User: What is the target?

Advisor: It is ZapA, a cell division protein from a Clostridiales bacterium.

User: The binder is an antibody Fv. Given these sequences, where does it sit?

Target: MLCAAGQSSGPRLFWRQQLLTGRFQLDKQKTAVRVAGREYTLVSADDPDHIRRVAQYVDRKILEAKASMRLSSAQAPVLAAINLADELIKAQDENSRLRREITALREALNTKA

Starting antibody: VH: EVQLVESGGGLVQPGKSLKLSCEASGFTFYRDYMHWVRQAPGRGLESVAYISANGDTIKYADAVKGRFTVSRDNAKNLLFLQMNILKSEDTAMYYCARDDFGEWYWGQGTMVTVSS VL: DIQMTQSPSSLPASLGDRVTINCQASQDIGSYFNWYQQKPGKAPKLLIYYADHLKDGVPSRFSGSGSGRDSSFTISSLESEDIGSYYCQQSLFYPATFGPGTKLEIK

Computed backbone of the complex, before any changes:
């Protein structure tokens, strides 16, 4: 559990130093990606194809922000992050709505039984 | 394996309508943007329409705006192109394409010929 | 809409030649260039995506490069089966747009 998203203090140079006590991370993989003209190596247990898609989605949002708002290379990633968070929150809200509908439909079925 | 199979093409007279279908398999259809692209005989490739994964964002080429309607049925893995008021310049091979964040996959195409 | 141009429009070449086709976008599209081969009567076949990623199953004599507004597509040693038309495409902005094509012929 002790994976430490948001656990860093000071410079974020040591994000992964908060180690899992008594466990090996046997499935971590390195995936090379290109975002906003720079190359990165991402470490994750997820499928490399998924990691590449995430990186490409971010890259696309940064380029769209630069084109639409004429933002600097420093500003565009911030707007891209805001837009991505907006999409995420909207998707979570729709997911919640759909889950409520499923529950209601299931209850209606059980009442008829 | 990704497969896209277009159908519904044929010979029609100007002013008439035709509906194309594309049946998708081998991927999570509801997560991807889908495109209709056409190619007139001896000519290059031209985007006709695209539709976002959930169907909320749609865009048409200027030449077909108001006459063509793209839609999708994510439960049945189907993409449609309703073509109304067909003109001779709509004569082309019509391709269905999956857009996997820039890695495109294509169907075999279905031919539409508009001739009097 | 993003305008895509290609050069040359027609390219006669000999077997074994190194062939290069160039593509230019009307604005910065990063690395979102695709390259296609098309045989008469067939659907376009994706060879290169994201400017330099070789599609699985495509021979290693095909390669791509570039970013920003320019991309190049290269066949290192032309083979007779490489006859056909070649198209570049931008895949970042919608609608996707295509270059006018390059017809590659064996002399």
């Amino acid at each position: 559990m002790l994976c430490a998203a948001g656990q860093s203090s000071g410079p974020r140079l040591f994000w992964r130093q908060q180690l899992l006590t008594g466990r090996f991370q046997l499935d971590k993989q390195k995936t090379a990606v290109r975002v906003a003209g720079r190359e990165y190596t991402l470490v994750s247990a997820d499928d490399p194809d998924h990691i590449r898609r995430v990186a490409q989605y971010v890259d696309r949002k940064i380029l769209e922000a630069k084109a639409s708002m004429r933002l600097s290379s420093a500003q565009a990633p911030v707007l891209a992050a805001i837009n991505l968070a907006d999409e995420l929150i909207k998707a979570q809200d729709e997911n919640s709505r759909l889950r409520r509908e499923i529950t209601a439909l299931r209850e209606a079925l059980n009442t008829k039984a | 394996e990704v497969q896209l199979v277009e159908s519904g093409g044929g010979l029609v007279q100007p002013g008439k309508s035709l509906k194309l279908s594309c049946e998708a398999s081998g991927f999570t259809f509801y997560r991807d943007y889908m495109h209709w692209v056409r190619q007139a005989p001896g000519r290059g490739l031209e985007s006709v329409a695209y539709i976002s994964a959930n169907g909320d964002t749609i865009k048409y080429a200027d030449a077909v705006k108001g006459r063509f309607t793209v839609s999708r049925d994510n439960a049945k893995n189907l993409l449609f192109l309703q073509m109304n008021i067909l003109k001779s310049e709509d004569t082309a091979m019509y391709y269905c394409a999956r857009d996997d964040f820039g890695e495109w996959y294509w169907g075999q195409g279905t031919m539409v010929t508009v001739s009097s | 809409d993003i305008q895509m141009t290609q050069s040359p429009s027609s390219l006669p070449a000999s077997l074994g030649d190194r062939v290069t086709i160039n593509c230019q976008a009307s604005q910065d599209i990063g690395s979102y260039f695709n390259w296609y081969q098309q045989k008469p009567g067939k659907a376009p076949k994706l060879l290169i995506y994201y400017a330099d990623h070789l599609k699985d199953g495509v021979p290693s004599r095909f390669s791509g490069s570039g970013s920003g507004r320019d991309s190049s597509f290269t066949i290192s040693s032309l083979e007779s089966e490489d006859i056909g038309s070649y198209y570049c495409q931008q895949s970042l902005f919608y609608p996707a747009t295509f270059g006018p094509g390059t017809k590659l012929e064996i002399k």

Advisor: It is modelled against a helical stretch from target Arg52 to Ala67, plus Arg34 on a strand. Numbering is sequential along each chain. All structures and binding effects here come from computer predictions, not measurements.

User: What does light Y32E + Y50R + D52Y do?

Advisor: Predicted affinity decreases. In the starting design, light Tyr32 hydrogen-bonds to target Gln56 and Asp59, light Tyr50 to Arg34 and Asp59, and light Asp52 forms a salt bridge with Arg34. The variant has no reliable pose, but removing an acid and adding an arginine near Arg34 plausibly creates repulsion.

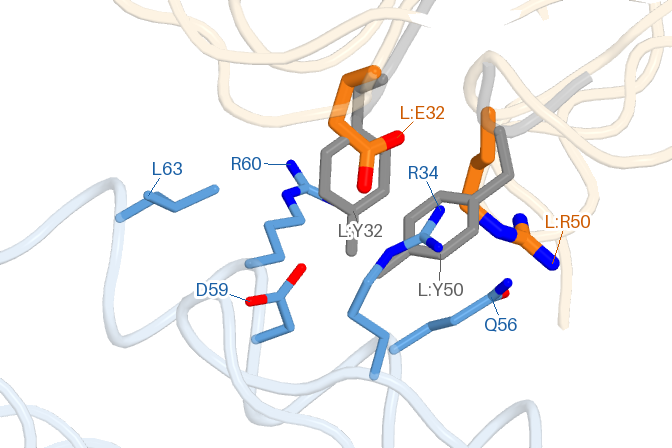
Light Y32E + Y50R overlaid on the earlier pose near target Arg34, Gln56 and Asp59, with old side chains gray, new ones orange and target residues blue. Only one of the repeated predictions is pictured each time, with dashes for its possible hydrogen bonds; the text counts only contacts that most of the models share.

User: And light Y50I + F93Y + Y94T?

Advisor: This is a poorer predicted binder, with uncertain placement. Isoleucine cannot supply the side-chain hydrogen bonding of light Tyr50. In CDR-L3, Phe93 lies against target Glu64 and Ala67, while Tyr94 only grazes Arg60. The three effects cannot be separated.

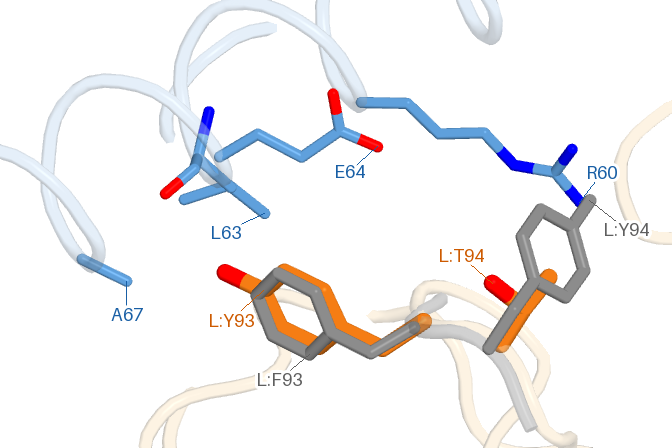
Light F93Y + Y94T beside target Arg60, Leu63, Glu64 and Ala67.

User: What about heavy F101D?

Advisor: Computed binding goes up sharply. Phe101 in CDR-H3 rests on target Arg53 and Tyr57. Aspartate keeps the Tyr57 contact and adds a salt bridge to Arg60 and a backbone hydrogen bond to Gln56. Light Tyr50 also gains packing on Gln56, though light Tyr32 loses its bond to Asp59. The smaller size, the charge or both may help. This becomes the parent sequence, the design that further substitutions build on.

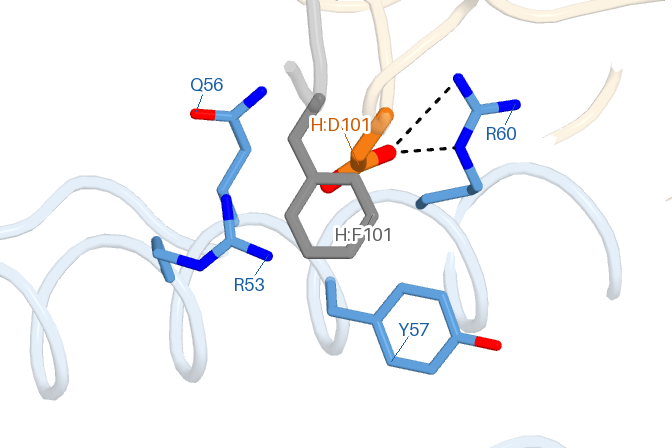
Heavy F101D among target Arg53, Gln56, Tyr57 and Arg60.

User: How does light Y32E + S91W + L92W fare?

Advisor: It is predicted to bind far more weakly. In the parent, light Tyr32 and Leu92 cover target Arg60 and Leu63, and the backbones of light Ser91 and Leu92 hydrogen-bond to Arg60. No dependable pose emerges, but two tryptophans may crowd this patch.

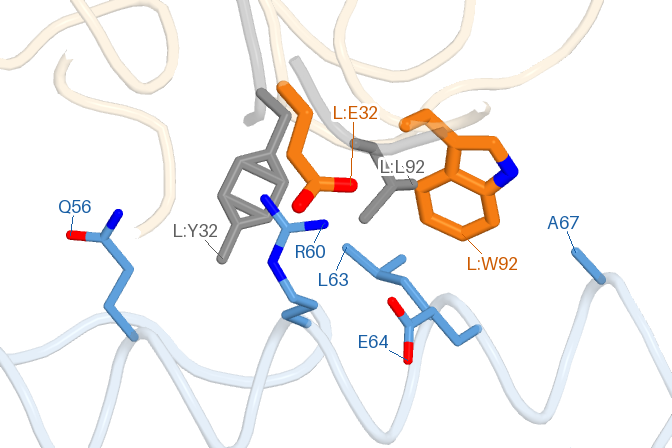
Light L92W + Y32E overlaid on the parent pose near target Gln56, Arg60 and Leu63.

User: And light Y32F + D52Y + L92R?

Advisor: Predicted affinity drops steeply, and the new contacts are unresolved. The variant removes the hydroxyl of light Tyr32 and the acid that pairs with target Arg34. It also puts a positive charge where light Leu92 meets Arg60 and Leu63. Either charge change could be costly.

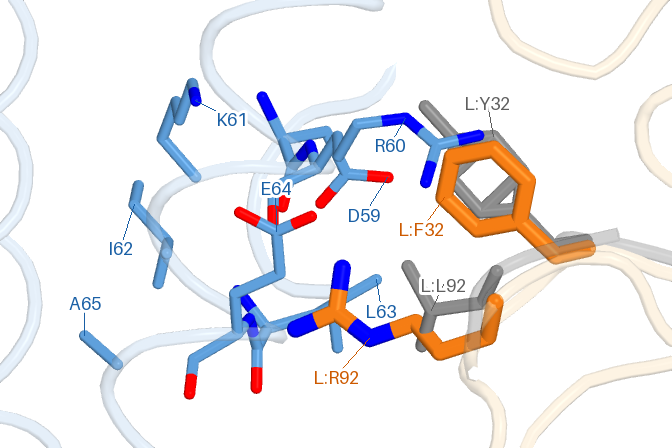
Light Y32F + L92R overlaid on the parent pose near target Asp59, Arg60 and Leu63.

User: What happens with heavy D101W?

Advisor: It is expected to hurt a great deal. Tryptophan lies against target Arg53, Tyr57 and Arg60, but gives up the salt bridge and the backbone bond to Gln56. Light Tyr32 regains its bond to Asp59, echoing the starting design. Both phenylalanine and tryptophan trail aspartate, suggesting that a large ring fits poorly here.

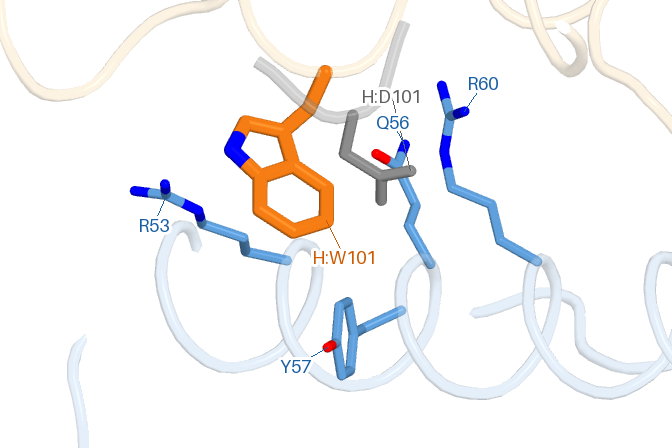
Heavy D101W beside target Arg53, Gln56, Tyr57 and Arg60.

User: What about heavy D100W with light I29Y + L92D?

Advisor: Computed binding falls a long way. Heavy Asp100 pairs with target Arg53, which tryptophan cannot do by charge. Light Leu92 gives Leu63 a nonpolar partner that aspartate would not, while light Ile29 only brushes Leu63. Without a trustworthy pose, these remain possible causes.

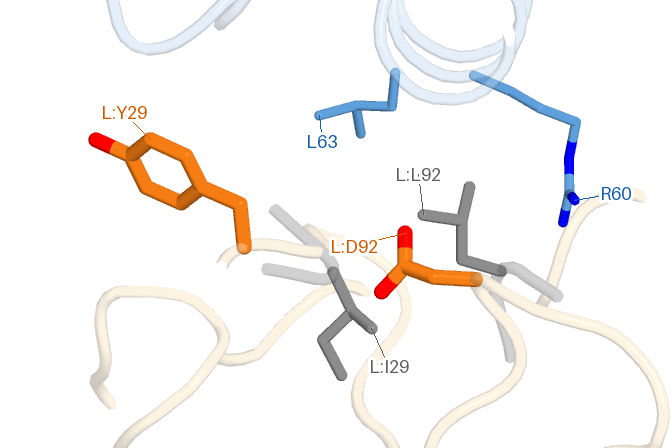
Light L92D + I29Y overlaid on the parent pose near target Arg60 and Leu63.

User: And heavy R31N + T57N + D101F?

Advisor: This is a much poorer predicted binder, with no settled pose. Heavy Arg31 and Thr57 have no consistent target contacts in the parent. Suspicion therefore falls on restoring Phe101, which undoes the earlier gain and removes that position's salt bridge to target Arg60.

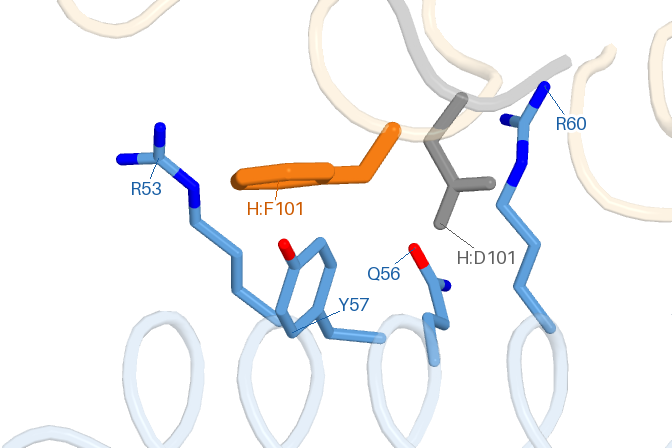
Heavy D101F near target Arg53, Gln56, Tyr57 and Arg60.

User: What does light Y32N do alone?

Advisor: Predicted affinity decreases. Asparagine hydrogen-bonds to target Arg60, but loses tyrosine's packing on Arg60 and Leu63 and its bond to the Gln56 backbone. Heavy Asp101 also loses its salt bridge, and light Tyr50 its backbone-mediated bonds with Arg34. The ring seems to support contacts beyond its own.

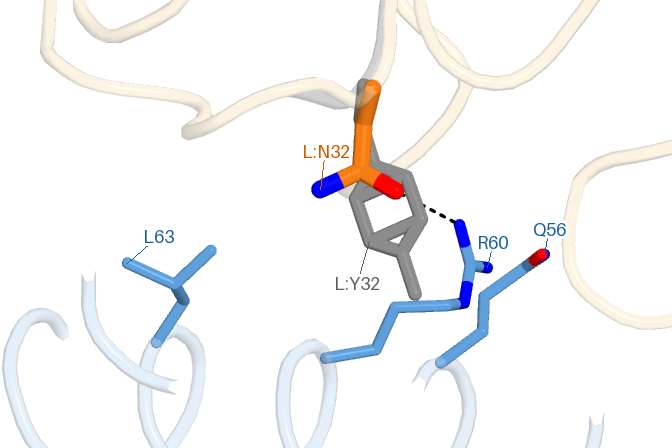
Light Y32N beside target Gln56, Arg60 and Leu63.

User: How about light G30S + Y32F + Y50R?

Advisor: The variant is predicted to bind much more weakly, and cannot be placed reliably. Light Gly30 hardly reaches target Leu63, and Phe32 retains a ring. Light Tyr50, however, ties together Arg34, Gln56 and Asp59, and an arginine there may be repelled by Arg34.

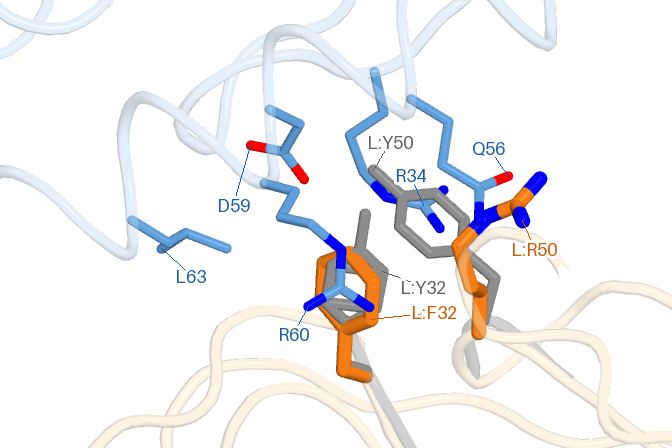
Light Y32F + Y50R overlaid on the parent pose near target Arg34, Gln56 and Asp59.

User: And light S31Q + F33Y + K55Q?

Advisor: These substitutions are expected to hurt badly. Of the three original residues, only light Ser31 makes a steady contact, a hydrogen bond to target Arg34. Glutamine may be too long to keep it, but the variant's pose is uncertain and the contacts do not explain so large a loss.

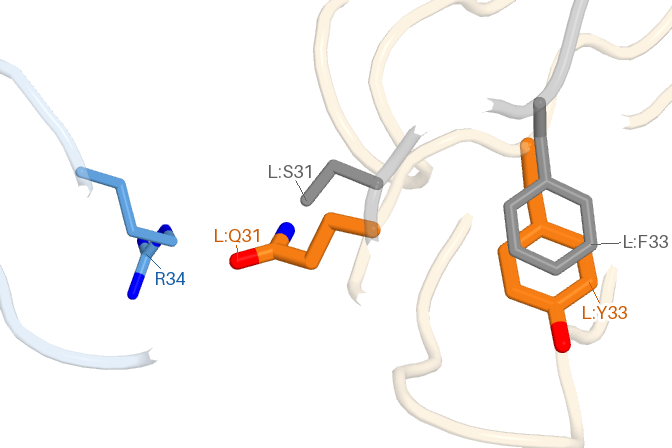
Light S31Q + F33Y with target Arg34.

User: What about heavy D101L with light Y32F + F93L?

Advisor: Computed binding goes up. Heavy Leu101 packs against target Arg53 and Tyr57, and heavy Asp99 takes over the salt bridge to Arg60. Light Phe32 loses the bond to Gln56 but covers Asp59, Arg60 and Leu63. Light Leu93 touches Glu64, where phenylalanine touched Ala67.

No single substitution can take the credit, but neither an acid at heavy 101 nor a hydroxyl at light 32 appears essential. This is the new parent sequence.

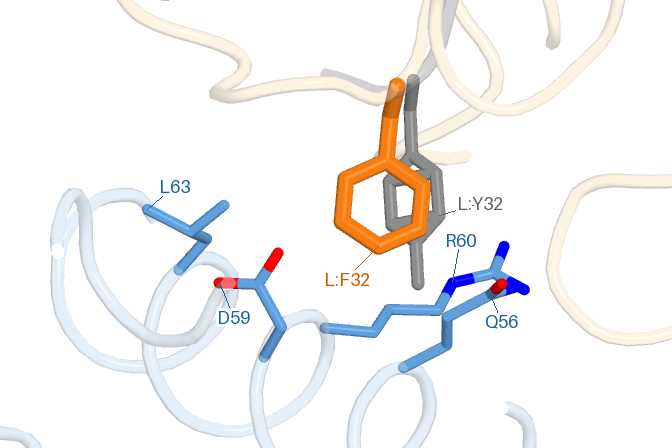
Light Y32F against target Gln56, Asp59, Arg60 and Leu63.

User: What does light S91D do?

Advisor: It is expected to hurt. Aspartate keeps serine's backbone bond to target Arg60 and adds a salt bridge, but heavy Asp99 loses its own bridge to that arginine. The acids may compete. New heavy-chain contacts with target Glu94 and Leu98 also suggest a changed arrangement of the complex.

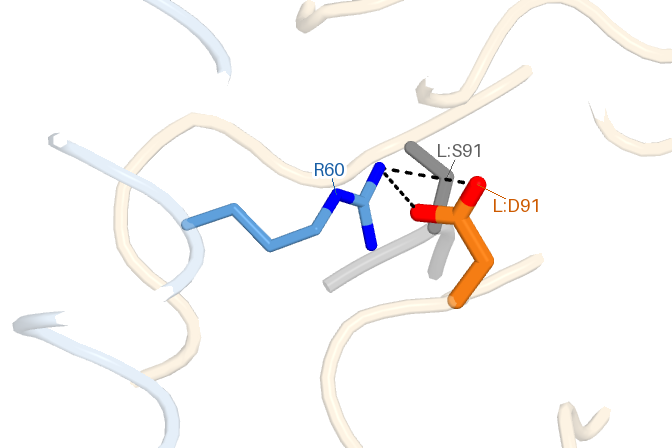
Light S91D beside target Arg60, with the previous binder overlaid on the new pose.

User: And heavy Y33E + L101I with light H53R?

Advisor: This variant is predicted to bind more tightly. Heavy Glu33 forms a salt bridge with target Arg60, where tyrosine had no steady contact, and heavy Asp99 keeps its bridge. Heavy Ile101 retains the packing on Arg53 and Tyr57, adding both packing and a backbone hydrogen bond with Gln56. Light Arg53 preserves histidine's bond to Gln56 and rests against target Arg52, despite a like charge nearby at Arg34. Their individual shares are unknown, and all three enter the parent sequence.

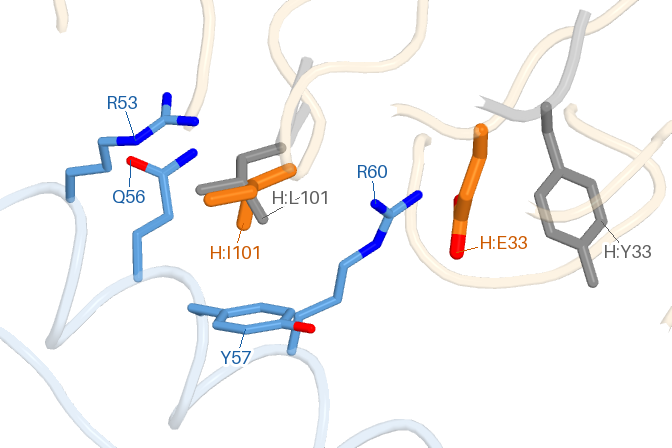
Heavy L101I + Y33E among target Arg53, Gln56, Tyr57 and Arg60.

User: What about heavy E33K + D99E with light L92M?

Advisor: Predicted affinity goes down. Heavy Lys33 replaces a salt bridge with a positive charge beside target Arg60, the likeliest cause. Heavy Glu99 maintains its bridge. Light Met92 still touches Leu63 but no longer packs on Arg60, and a new hydrogen bond from light Tyr94 to Arg60 apparently does not compensate.

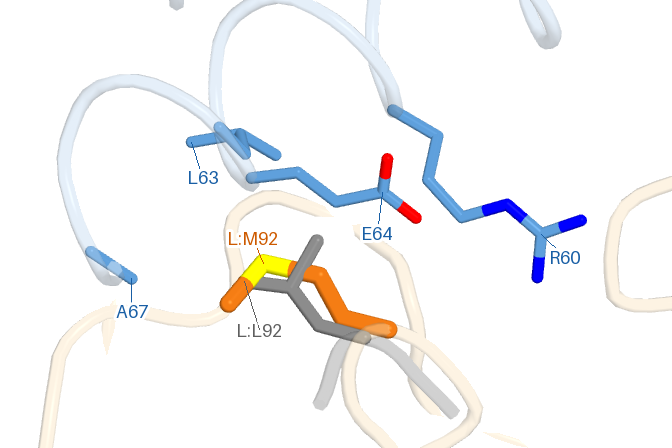
Light L92M near target Arg60, Leu63, Glu64 and Ala67.

User: Which design is best overall?

Advisor: The one carrying heavy Y33E + F101I and light Y32F + H53R + F93L relative to the start. It is a far better predicted binder, with a confidently modelled interface.

Final antibody: VH: EVQLVESGGGLVQPGKSLKLSCEASGFTFYRDEMHWVRQAPGRGLESVAYISANGDTIKYADAVKGRFTVSRDNAKNLLFLQMNILKSEDTAMYYCARDDIGEWYWGQGTMVTVSS VL: DIQMTQSPSSLPASLGDRVTINCQASQDIGSFFNWYQQKPGKAPKLLIYYADRLKDGVPSRFSGSGSGRDSSFTISSLESEDIGSYYCQQSLLYPATFGPGTKLEIK

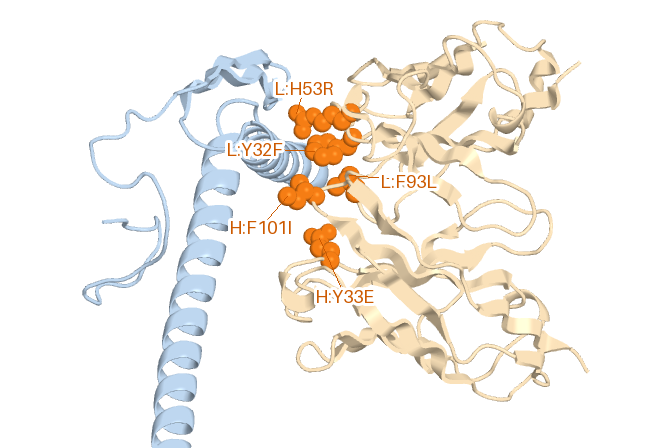
The final complex, with the target pale blue, the binder pale orange and side chains that differ from the start as orange spheres.

User: So what does this target want from a binder?

Advisor: The predictions favor well-placed acids facing its arginines: heavy Glu33 and Asp99 at target Arg60, heavy Asp100 at Arg53, and light Asp52 at Arg34. Beside target Tyr57, they favor a side chain without a ring at heavy 101, with isoleucine in the best design.

On the light chain, they favor an aromatic ring at 32 and leucine at 92 over target Arg60 and Leu63. Light Ser31 and Tyr50 hydrogen-bond to Arg34, light Arg53 reaches Gln56, and light Leu93 covers Glu64 and Ala67.

Single substitutions argue against large aromatics at heavy 101, a small polar residue at light 32, and an extra acid at light 91. Combined variants suggest, less certainly, avoiding replacement of light Tyr50, Asp52 or Leu92, and keeping new positive charges away from target Arg60.